# Designing a minibinder for a phage connector protein

The target is the phage gp6-like head-tail connector protein from Eubacteriales.

Target sequence: MTFSENLIQDLMRTVRGKSQVTKLDVTDLAEACVVDLSLVGVYVTDPEEPLCKQALKLYCKGHYGYDKDQTTFRAAYAALRDSMALSGDYGKKEVNQDG

Starting binder: GYSKEEKIEAYKRFFKKLAEKVDGSFYEKNGNAFYVKDPEGNLVLMLDPGYDKELIKEYKKLAKKYNAKFKAEDDDDFVIFAKQ

A model of the two together, with the target as the first chain:
Amino acid sequence: MTFSENLIQDLMRTVRGKSQVTKLDVTDLAEACVVDLSLVGVYVTDPEEPLCKQALKLYCKGHYGYDKDQTTFRAAYAALRDSMALSGDYGKKEVNQDG
Amino acid sequence: GYSKEEKIEAYKRFFKKLAEKVDGSFYEKNGNAFYVKDPEGNLVLMLDPGYDKELIKEYKKLAKKYNAKFKAEDDDDFVIFAKQ
């Protein structure tokens, strides 16, 4: 999935990073987040959709750098992810793609 | 892409749907802070817009009541949750 420059800049800002290394790291984390969401049946088609963007921010905060509050952000991410799965708004309707 | 008003509407619509799915109750304050309780009264999820410090104080008290973890690090959007 390709993330817009504005989205990547927002993720960099939320983890308080400005370097090219930070940009690569948050891009990798955003890709990992999308995969993690898919594992519980939450399919991201628009990463800028407000709930999806919240999940991306929390995931990056929970996995980037040395933030002492990472455990809290990981718990918040999990709660949001599970709620998104329960809502049914992010499901994939292609039953013949089960493999 | 999303204006502030579009984000608030998306959050509100999502929390209303979540309340439906858990057969619970939807709550809002000032049109921009939302939460859902299940039928047993347990907090399922809450969202505070982060820029309203009075709501943040109120939501921290609510999170403590439900033994939930709360963290606000910037004044933009964030999620308050209940520990399950």

Every structure and shift in binding described here comes from a computer model judging predicted interfaces, not from measurement.

## 1. L45F/D77E

What does L45F/D77E do to predicted binding relative to the starting binder, our reference until a variant beats it?

Result: It impairs it greatly. In the reference, binder L45 rests against target A79 and L80, and binder D77 hydrogen-bonds to target Q54. Both replacements are larger and may crowd the interface, but the variant cannot be placed reliably.

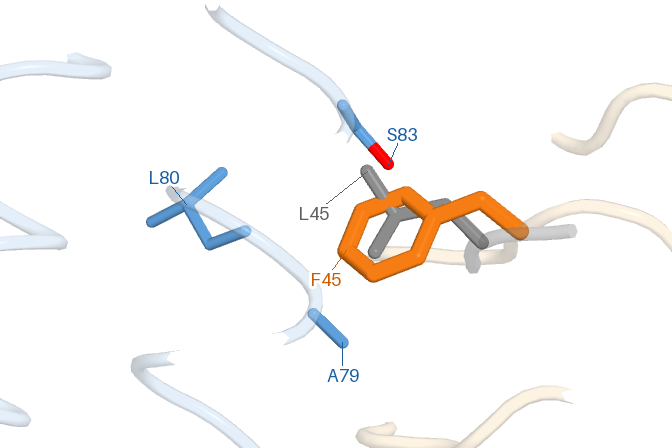
L45F beside target A79, L80 and S83, with the old side chain gray, the new one orange and target residues blue. Throughout, dashed lines are the polar contacts of just the one model drawn; some don't hold up in repeat predictions, and the text doesn't count them.

## 2. K7Y/K21M/K69T/F81W

Can K7Y/K21M/K69T/F81W out-bind the reference?

Result: No, it is predicted to fall far short, with no dependable binding position. Three lysines disappear, including K7 beside target P50 and K21 beside target L86 and S87. Binder F81 lies over target A75, A76 and A79, where tryptophan may fit poorly.

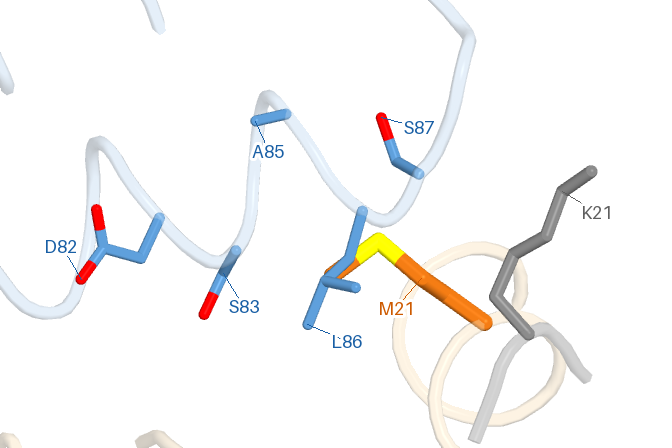
K21M overlaid on the reference pose, near target L86 and S87.

## 3. F78I/V79I

Is F78I/V79I a poorer binder than the reference?

Result: No, it is predicted to bind better and becomes the reference. Binder position 78 loses a marginal contact with target Q54. Whereas V79 sits against target L58, I79 only grazes target L58 and A76. The contacts do not explain the gain, though isoleucine generally suits strands like this one.

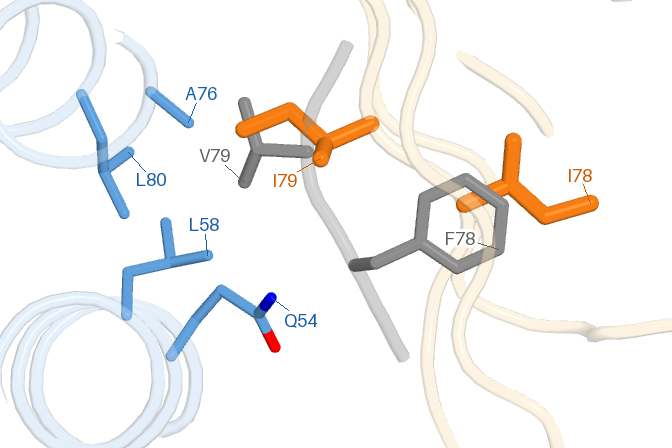
F78I/V79I with target Q54, L58, A76 and L80.

## 4. Y11Q/L18Y

How does Y11Q/L18Y affect predicted binding?

Result: It weakens it severely, leaving the new contacts uncertain. On the binder's first helix, Y11 covers target P50 and L51, while L18 meets target S83 and L86. Glutamine gives up an aromatic surface and tyrosine adds bulk at 18; either could hurt.

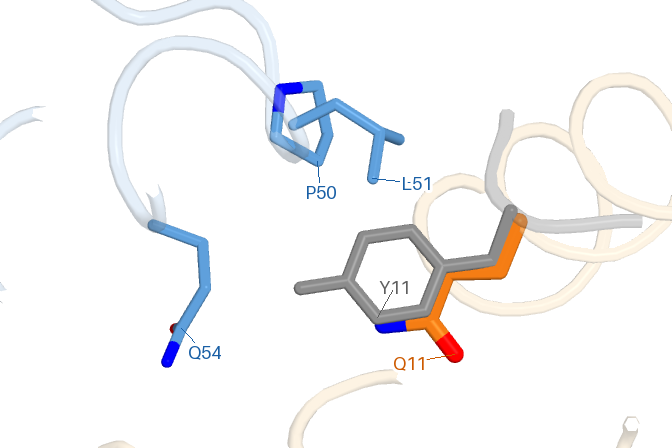
Y11Q overlaid on the reference pose, near target P50, L51 and Q54.

## 5. V22L/V44A/L45I/F81I

Can V22L/V44A/L45I/F81I bind more tightly than the reference?

Result: No, its computed binding falls short. Binder L22 gains firmer contact with target L86, but positions 44 and 45 lose their light touch around target L80 and S83. Binder I81 keeps target A76 and A79 but loses A75. The losses plausibly outweigh the gain.

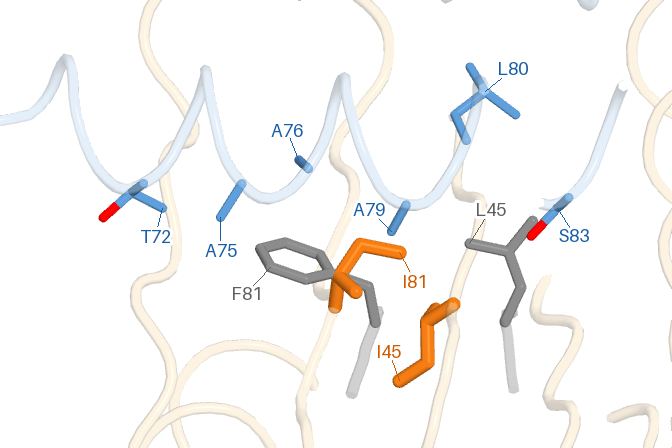
L45I/F81I with target A75, A76, A79, L80 and S83.

## 6. L18A/V22I

Is L18A/V22I a weaker binder than the reference?

Result: Yes, far weaker in the prediction, which settles on no clear arrangement. Alanine probably cannot reach target S83 and L86 as binder L18 does. Binder V22 only brushes target L86, and this variant cannot separate the two changes.

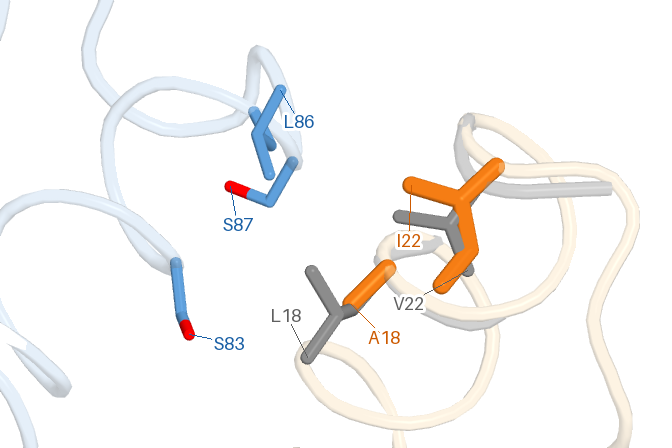
L18A/V22I overlaid on the reference pose, near target S83, L86 and S87.

## 7. Y2K/L45M/L47N/D75N

What happens to predicted binding with Y2K/L45M/L47N/D75N?

Result: It drops sharply, and the new interface is unclear. In the reference, binder Y2 hydrogen-bonds to target D46, binder D75 forms a salt bridge with target R13, and both leucines skim target L80. The changes remove the ring and the acidic charge and make a strand position polar, so several causes are possible.

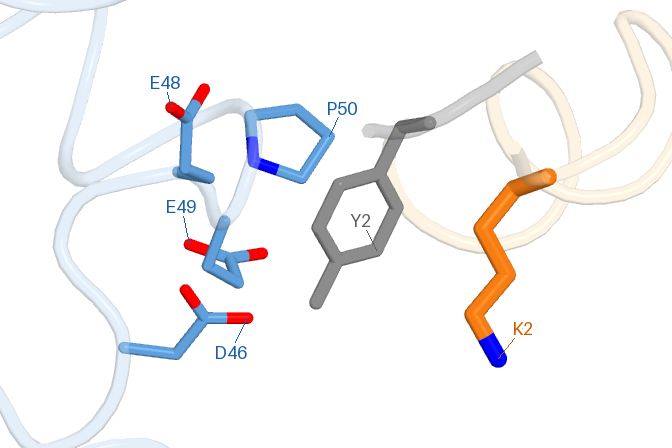
Y2K overlaid on the reference pose, near target D46, E48, E49 and P50.

## 8. Y2H/I8V

Can Y2H/I8V out-bind the reference?

Result: Yes, it is predicted to, and both changes carry forward. Binder H2 hydrogen-bonds to the backbone of target E48 instead of to D46, and stays against target E48 and P50. Helix position 8 has no lasting target contact either way, and binder L18 loses target L86. Which change helps is unclear.

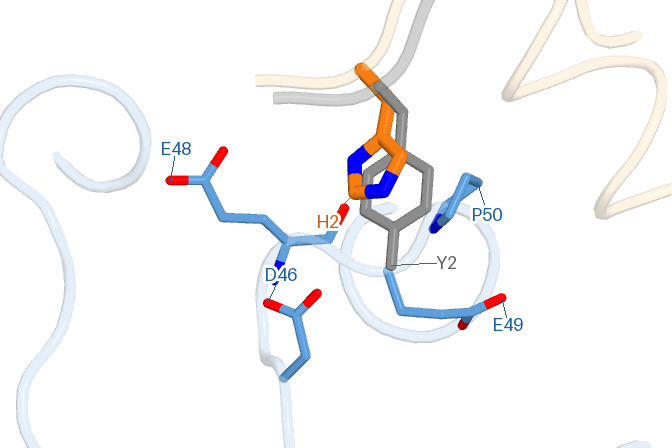
Y2H with target D46, E48, E49 and P50.

## 9. H2Y/Y27F

Is H2Y/Y27F a poorer binder than the reference?

Result: No, its predicted binding is about equal, so the reference stays. Binder Y2 regains its hydrogen bond to target D46, while the bonds from binder H2 and G1 to target E48 vanish, perhaps an even trade. Binder position 27 does not steadily engage the target.

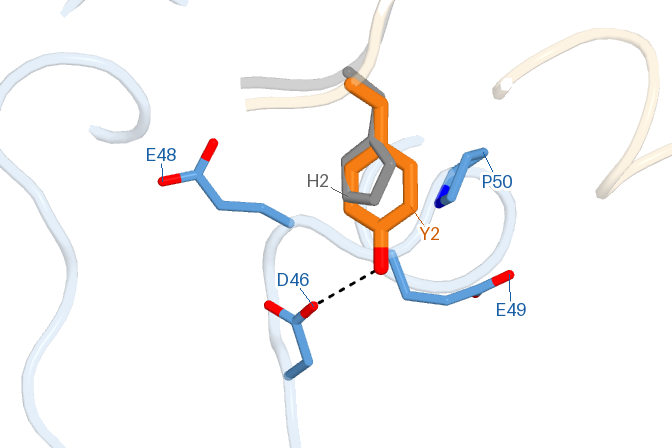
H2Y with target D46, E48, E49 and P50.

## 10. F14V/L18E

What does F14V/L18E do to predicted binding?

Result: It impairs it greatly, and no trustworthy complex emerges. Binder F14 nestles among target L51, S83, M84, S87 and Y90. Valine probably underfills this largely hydrophobic site, while glutamate at 18 puts a charge next door.

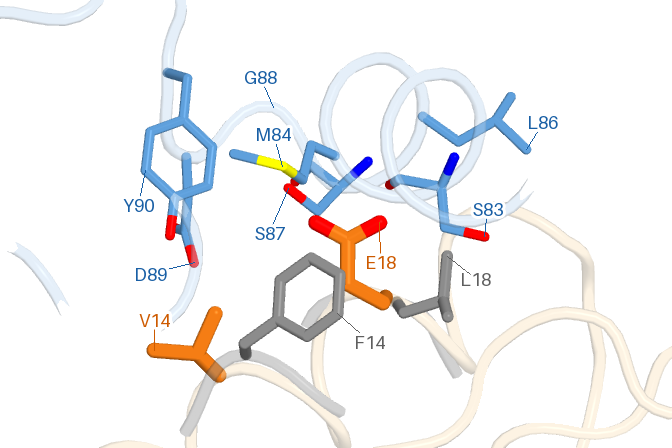
F14V/L18E overlaid on the reference pose, near target S83, M84, S87 and Y90.

## 11. Y11R/K71A

Can Y11R/K71A beat the reference?

Result: No, its modelled binding falls far short, with uncertain geometry. Binder K71 lies along target T72 and F73 and forms a salt bridge with target D69, which alanine cannot do. Arginine at 11 would bring charge to nonpolar target P50 and L51.

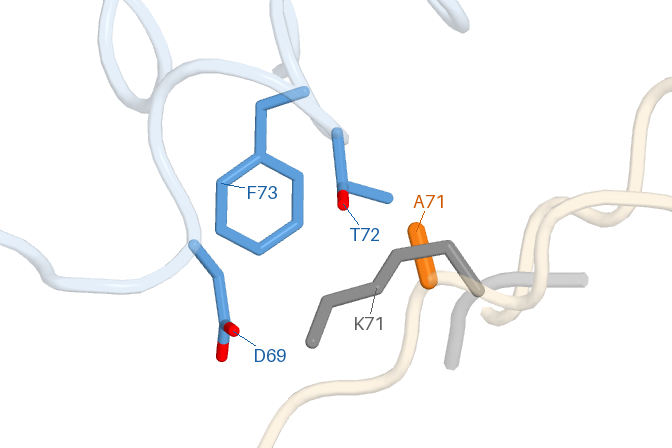
K71A with target D69, T72 and F73.

## 12. D77R/I79W

Is D77R/I79W a weaker binder than the reference?

Result: Yes, it is predicted to be much weaker. Binder D77 touches target Q54, and I79 now sits against target A76. Two large side chains, one reversing a charge, may not fit here, although their contacts cannot be resolved.

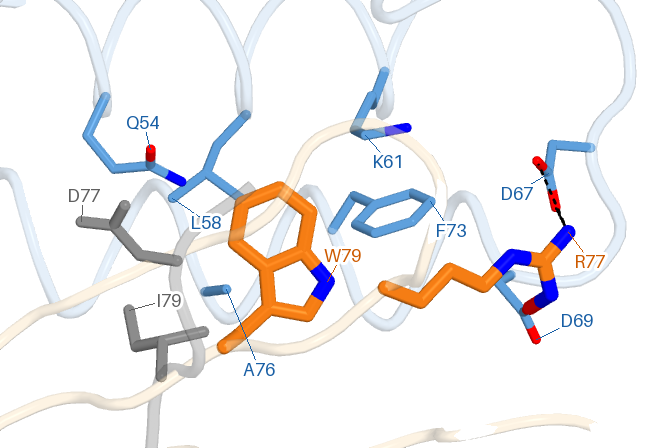
D77R/I79W with target Q54, L58, K61 and A76.

## 13. K21R/K71R/E73P/D77H

How does K21R/K71R/E73P/D77H affect predicted binding?

Result: It weakens it severely, with no reliable placement. In the reference, binder K71 and E73 form salt bridges with target D69 and K61, respectively. Proline removes one pairing and may distort the loop. The arginines keep their positions' charge but alter shape, and histidine may disturb the contact with target Q54.

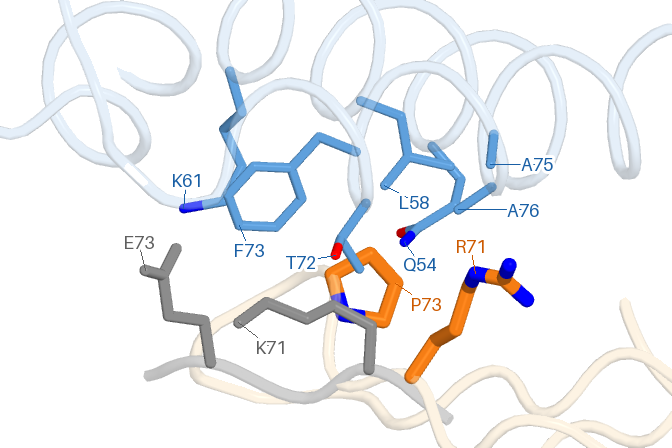
K71R/E73P with target K61, T72 and F73.

## 14. H2Y/V22I/Y27F/L62F

Can H2Y/V22I/Y27F/L62F out-bind the reference?

Result: Yes, in the prediction it can, and it becomes the reference. Binder Y2 again bonds to target D46, I22 settles against target L86, and F27 and F62 make no consistent target contact. Since H2Y/Y27F alone ties, the gain probably comes from V22I, L62F or both. This also makes L18A the likelier culprit in variant 6.

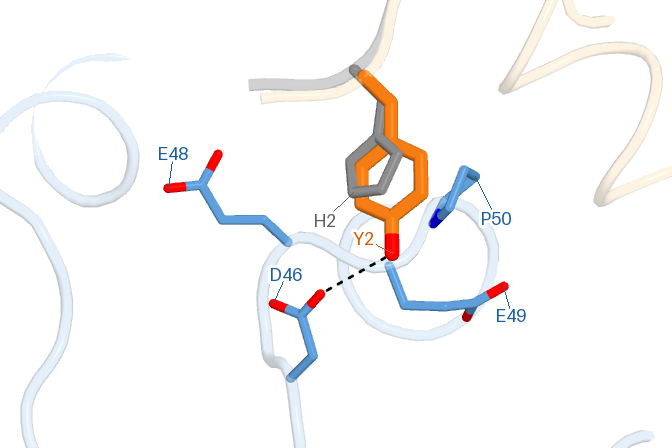
H2Y beside target D46, E48, E49 and P50.

## 15. Y2F/D74Y

Is Y2F/D74Y a poorer binder than the reference?

Result: Yes, far poorer as computed, and its contacts are uncertain. Phenylalanine lacks the hydroxyl that binder Y2 offers target D46. Binder D74 has no stable target partner in this reference, but tyrosine could reshape its loop, so the hydroxyl may not be the cause.

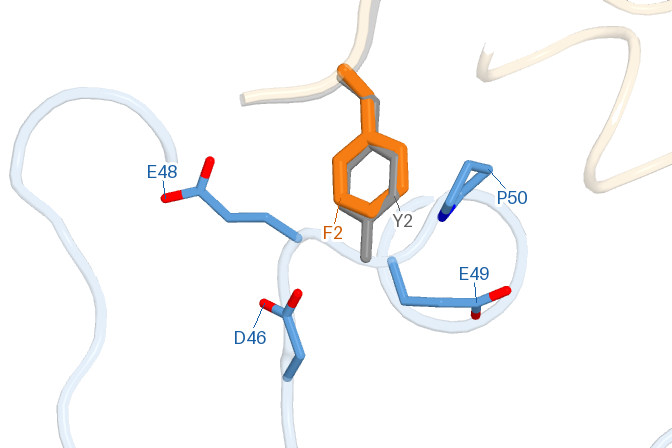
Y2F with target D46, E48, E49 and P50.

## 16. G1L/F14L/K17R/L18G

What happens to predicted binding with G1L/F14L/K17R/L18G?

Result: It falls steeply, leaving no well-defined interface. Leucine may not fill the site of binder F14, which now includes target L80. Glycine at 18 removes the side chain meeting target S83 and may loosen the helix. The other two changes could also contribute.

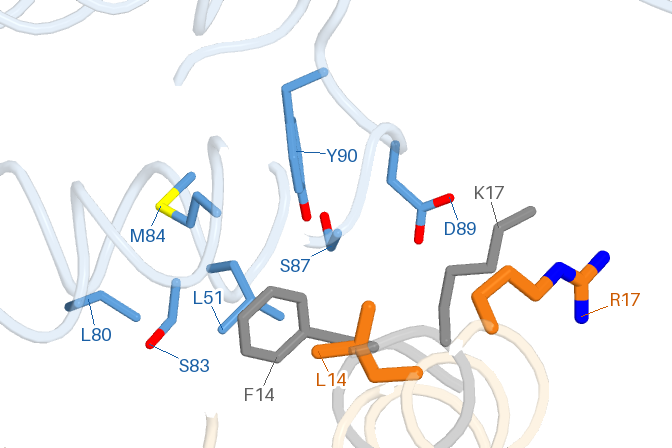
F14L/K17R overlaid on the reference pose, near target L51, M84, D89 and Y90.

## 17. G1N/K17Y

Can G1N/K17Y bind more tightly than the reference?

Result: No, it is expected to fall far short, and its position is doubtful. Binder K17 lies against target S87 and D89, where positive charge probably suits the aspartate better than tyrosine does. Binder G1 only grazes target E48, but its replacement may matter too.

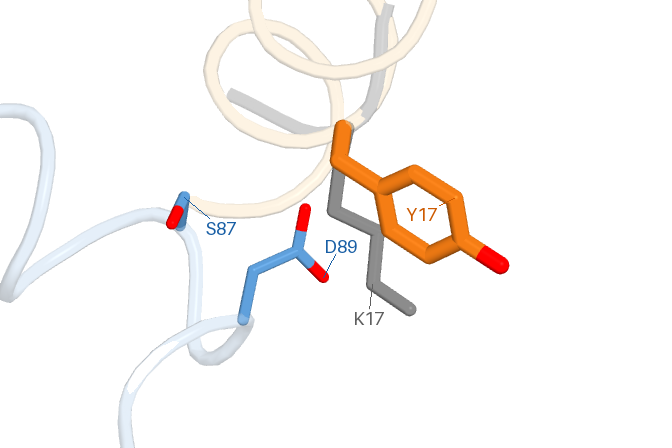
K17Y overlaid on the reference pose, near target S87 and D89.

## 18. K7Y/F81A

Is K7Y/F81A a weaker binder than the reference?

Result: Yes, much weaker in the model, with no convincing fit. Alanine at binder position 81 would leave target A75, A76 and A79 largely uncovered. K7Y, beside target P50, also appears in variant 2 and may share the blame.

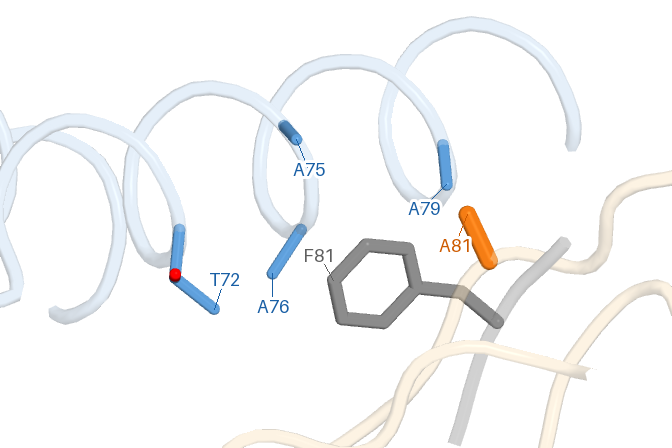
F81A overlaid on the reference pose, near target A75, A76 and A79.

## 19. F14Q/E73Y

What does F14Q/E73Y do to predicted binding?

Result: It impairs it greatly, and the new contacts are unknown. Binder E73 now sits near target D67 and D69, so removing its charge might ease repulsion. Any relief is probably outweighed by putting polar glutamine into the hydrophobic site of binder F14.

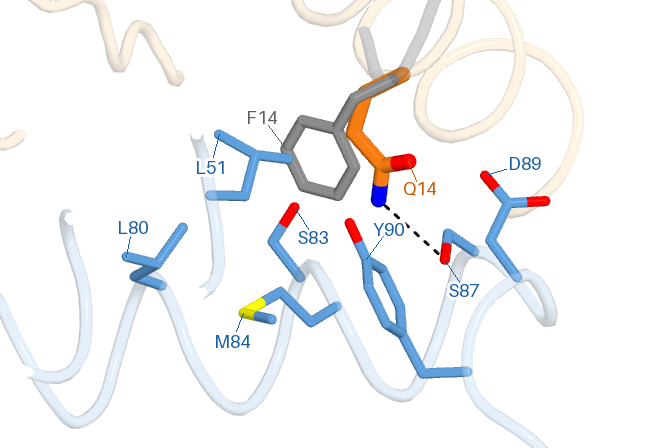
F14Q with target L51, L80, M84 and Y90.

## The resulting design and what the target wants

The best design is variant 14, predicted to bind far better than the start. It carries I8V/V22I/Y27F/L62F/F78I/V79I, with tyrosine restored at position 2.

Final binder: GYSKEEKVEAYKRFFKKLAEKIDGSFFEKNGNAFYVKDPEGNLVLMLDPGYDKELIKEYKKFAKKYNAKFKAEDDDDIIIFAKQ

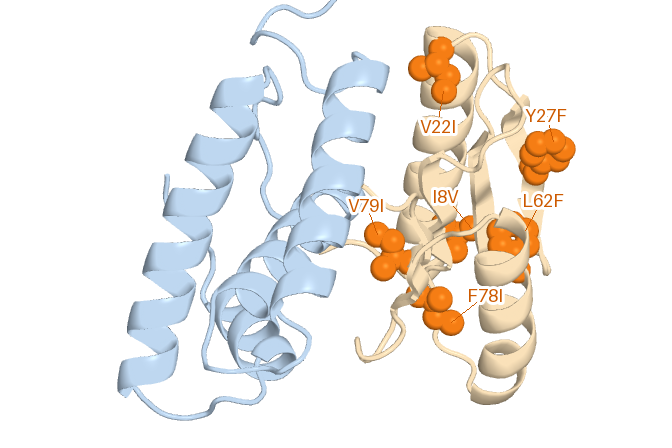
The final complex, with the target pale blue, the binder pale orange and side chains that differ from the start as orange spheres.

The predictions favor a binder helix with a nonpolar face: aromatic Y11 over target P50 and L51, F14 among target L51, L80, M84 and Y90, and aliphatic L18 and I22 against target S83 and L86. On the binder's strands, they favor medium-sized hydrophobic L45 and I79 by target L80 and A76, and the flat ring of F81 over the target's alanine patch.

Around this core, they favor a hydrogen-bonding ring, tyrosine or histidine, at binder position 2. They also retain complementary charges: binder K17 near target D89, binder K71 with target D69, and binder D76, never varied, with target K57.

The predictions disfavor variants that shrink binder positions 14, 18 or 81, make the nonpolar face polar, put tryptophan on the contacting strand, or remove those lysines. Because every variant combines changes, these preferences for single positions remain inferences.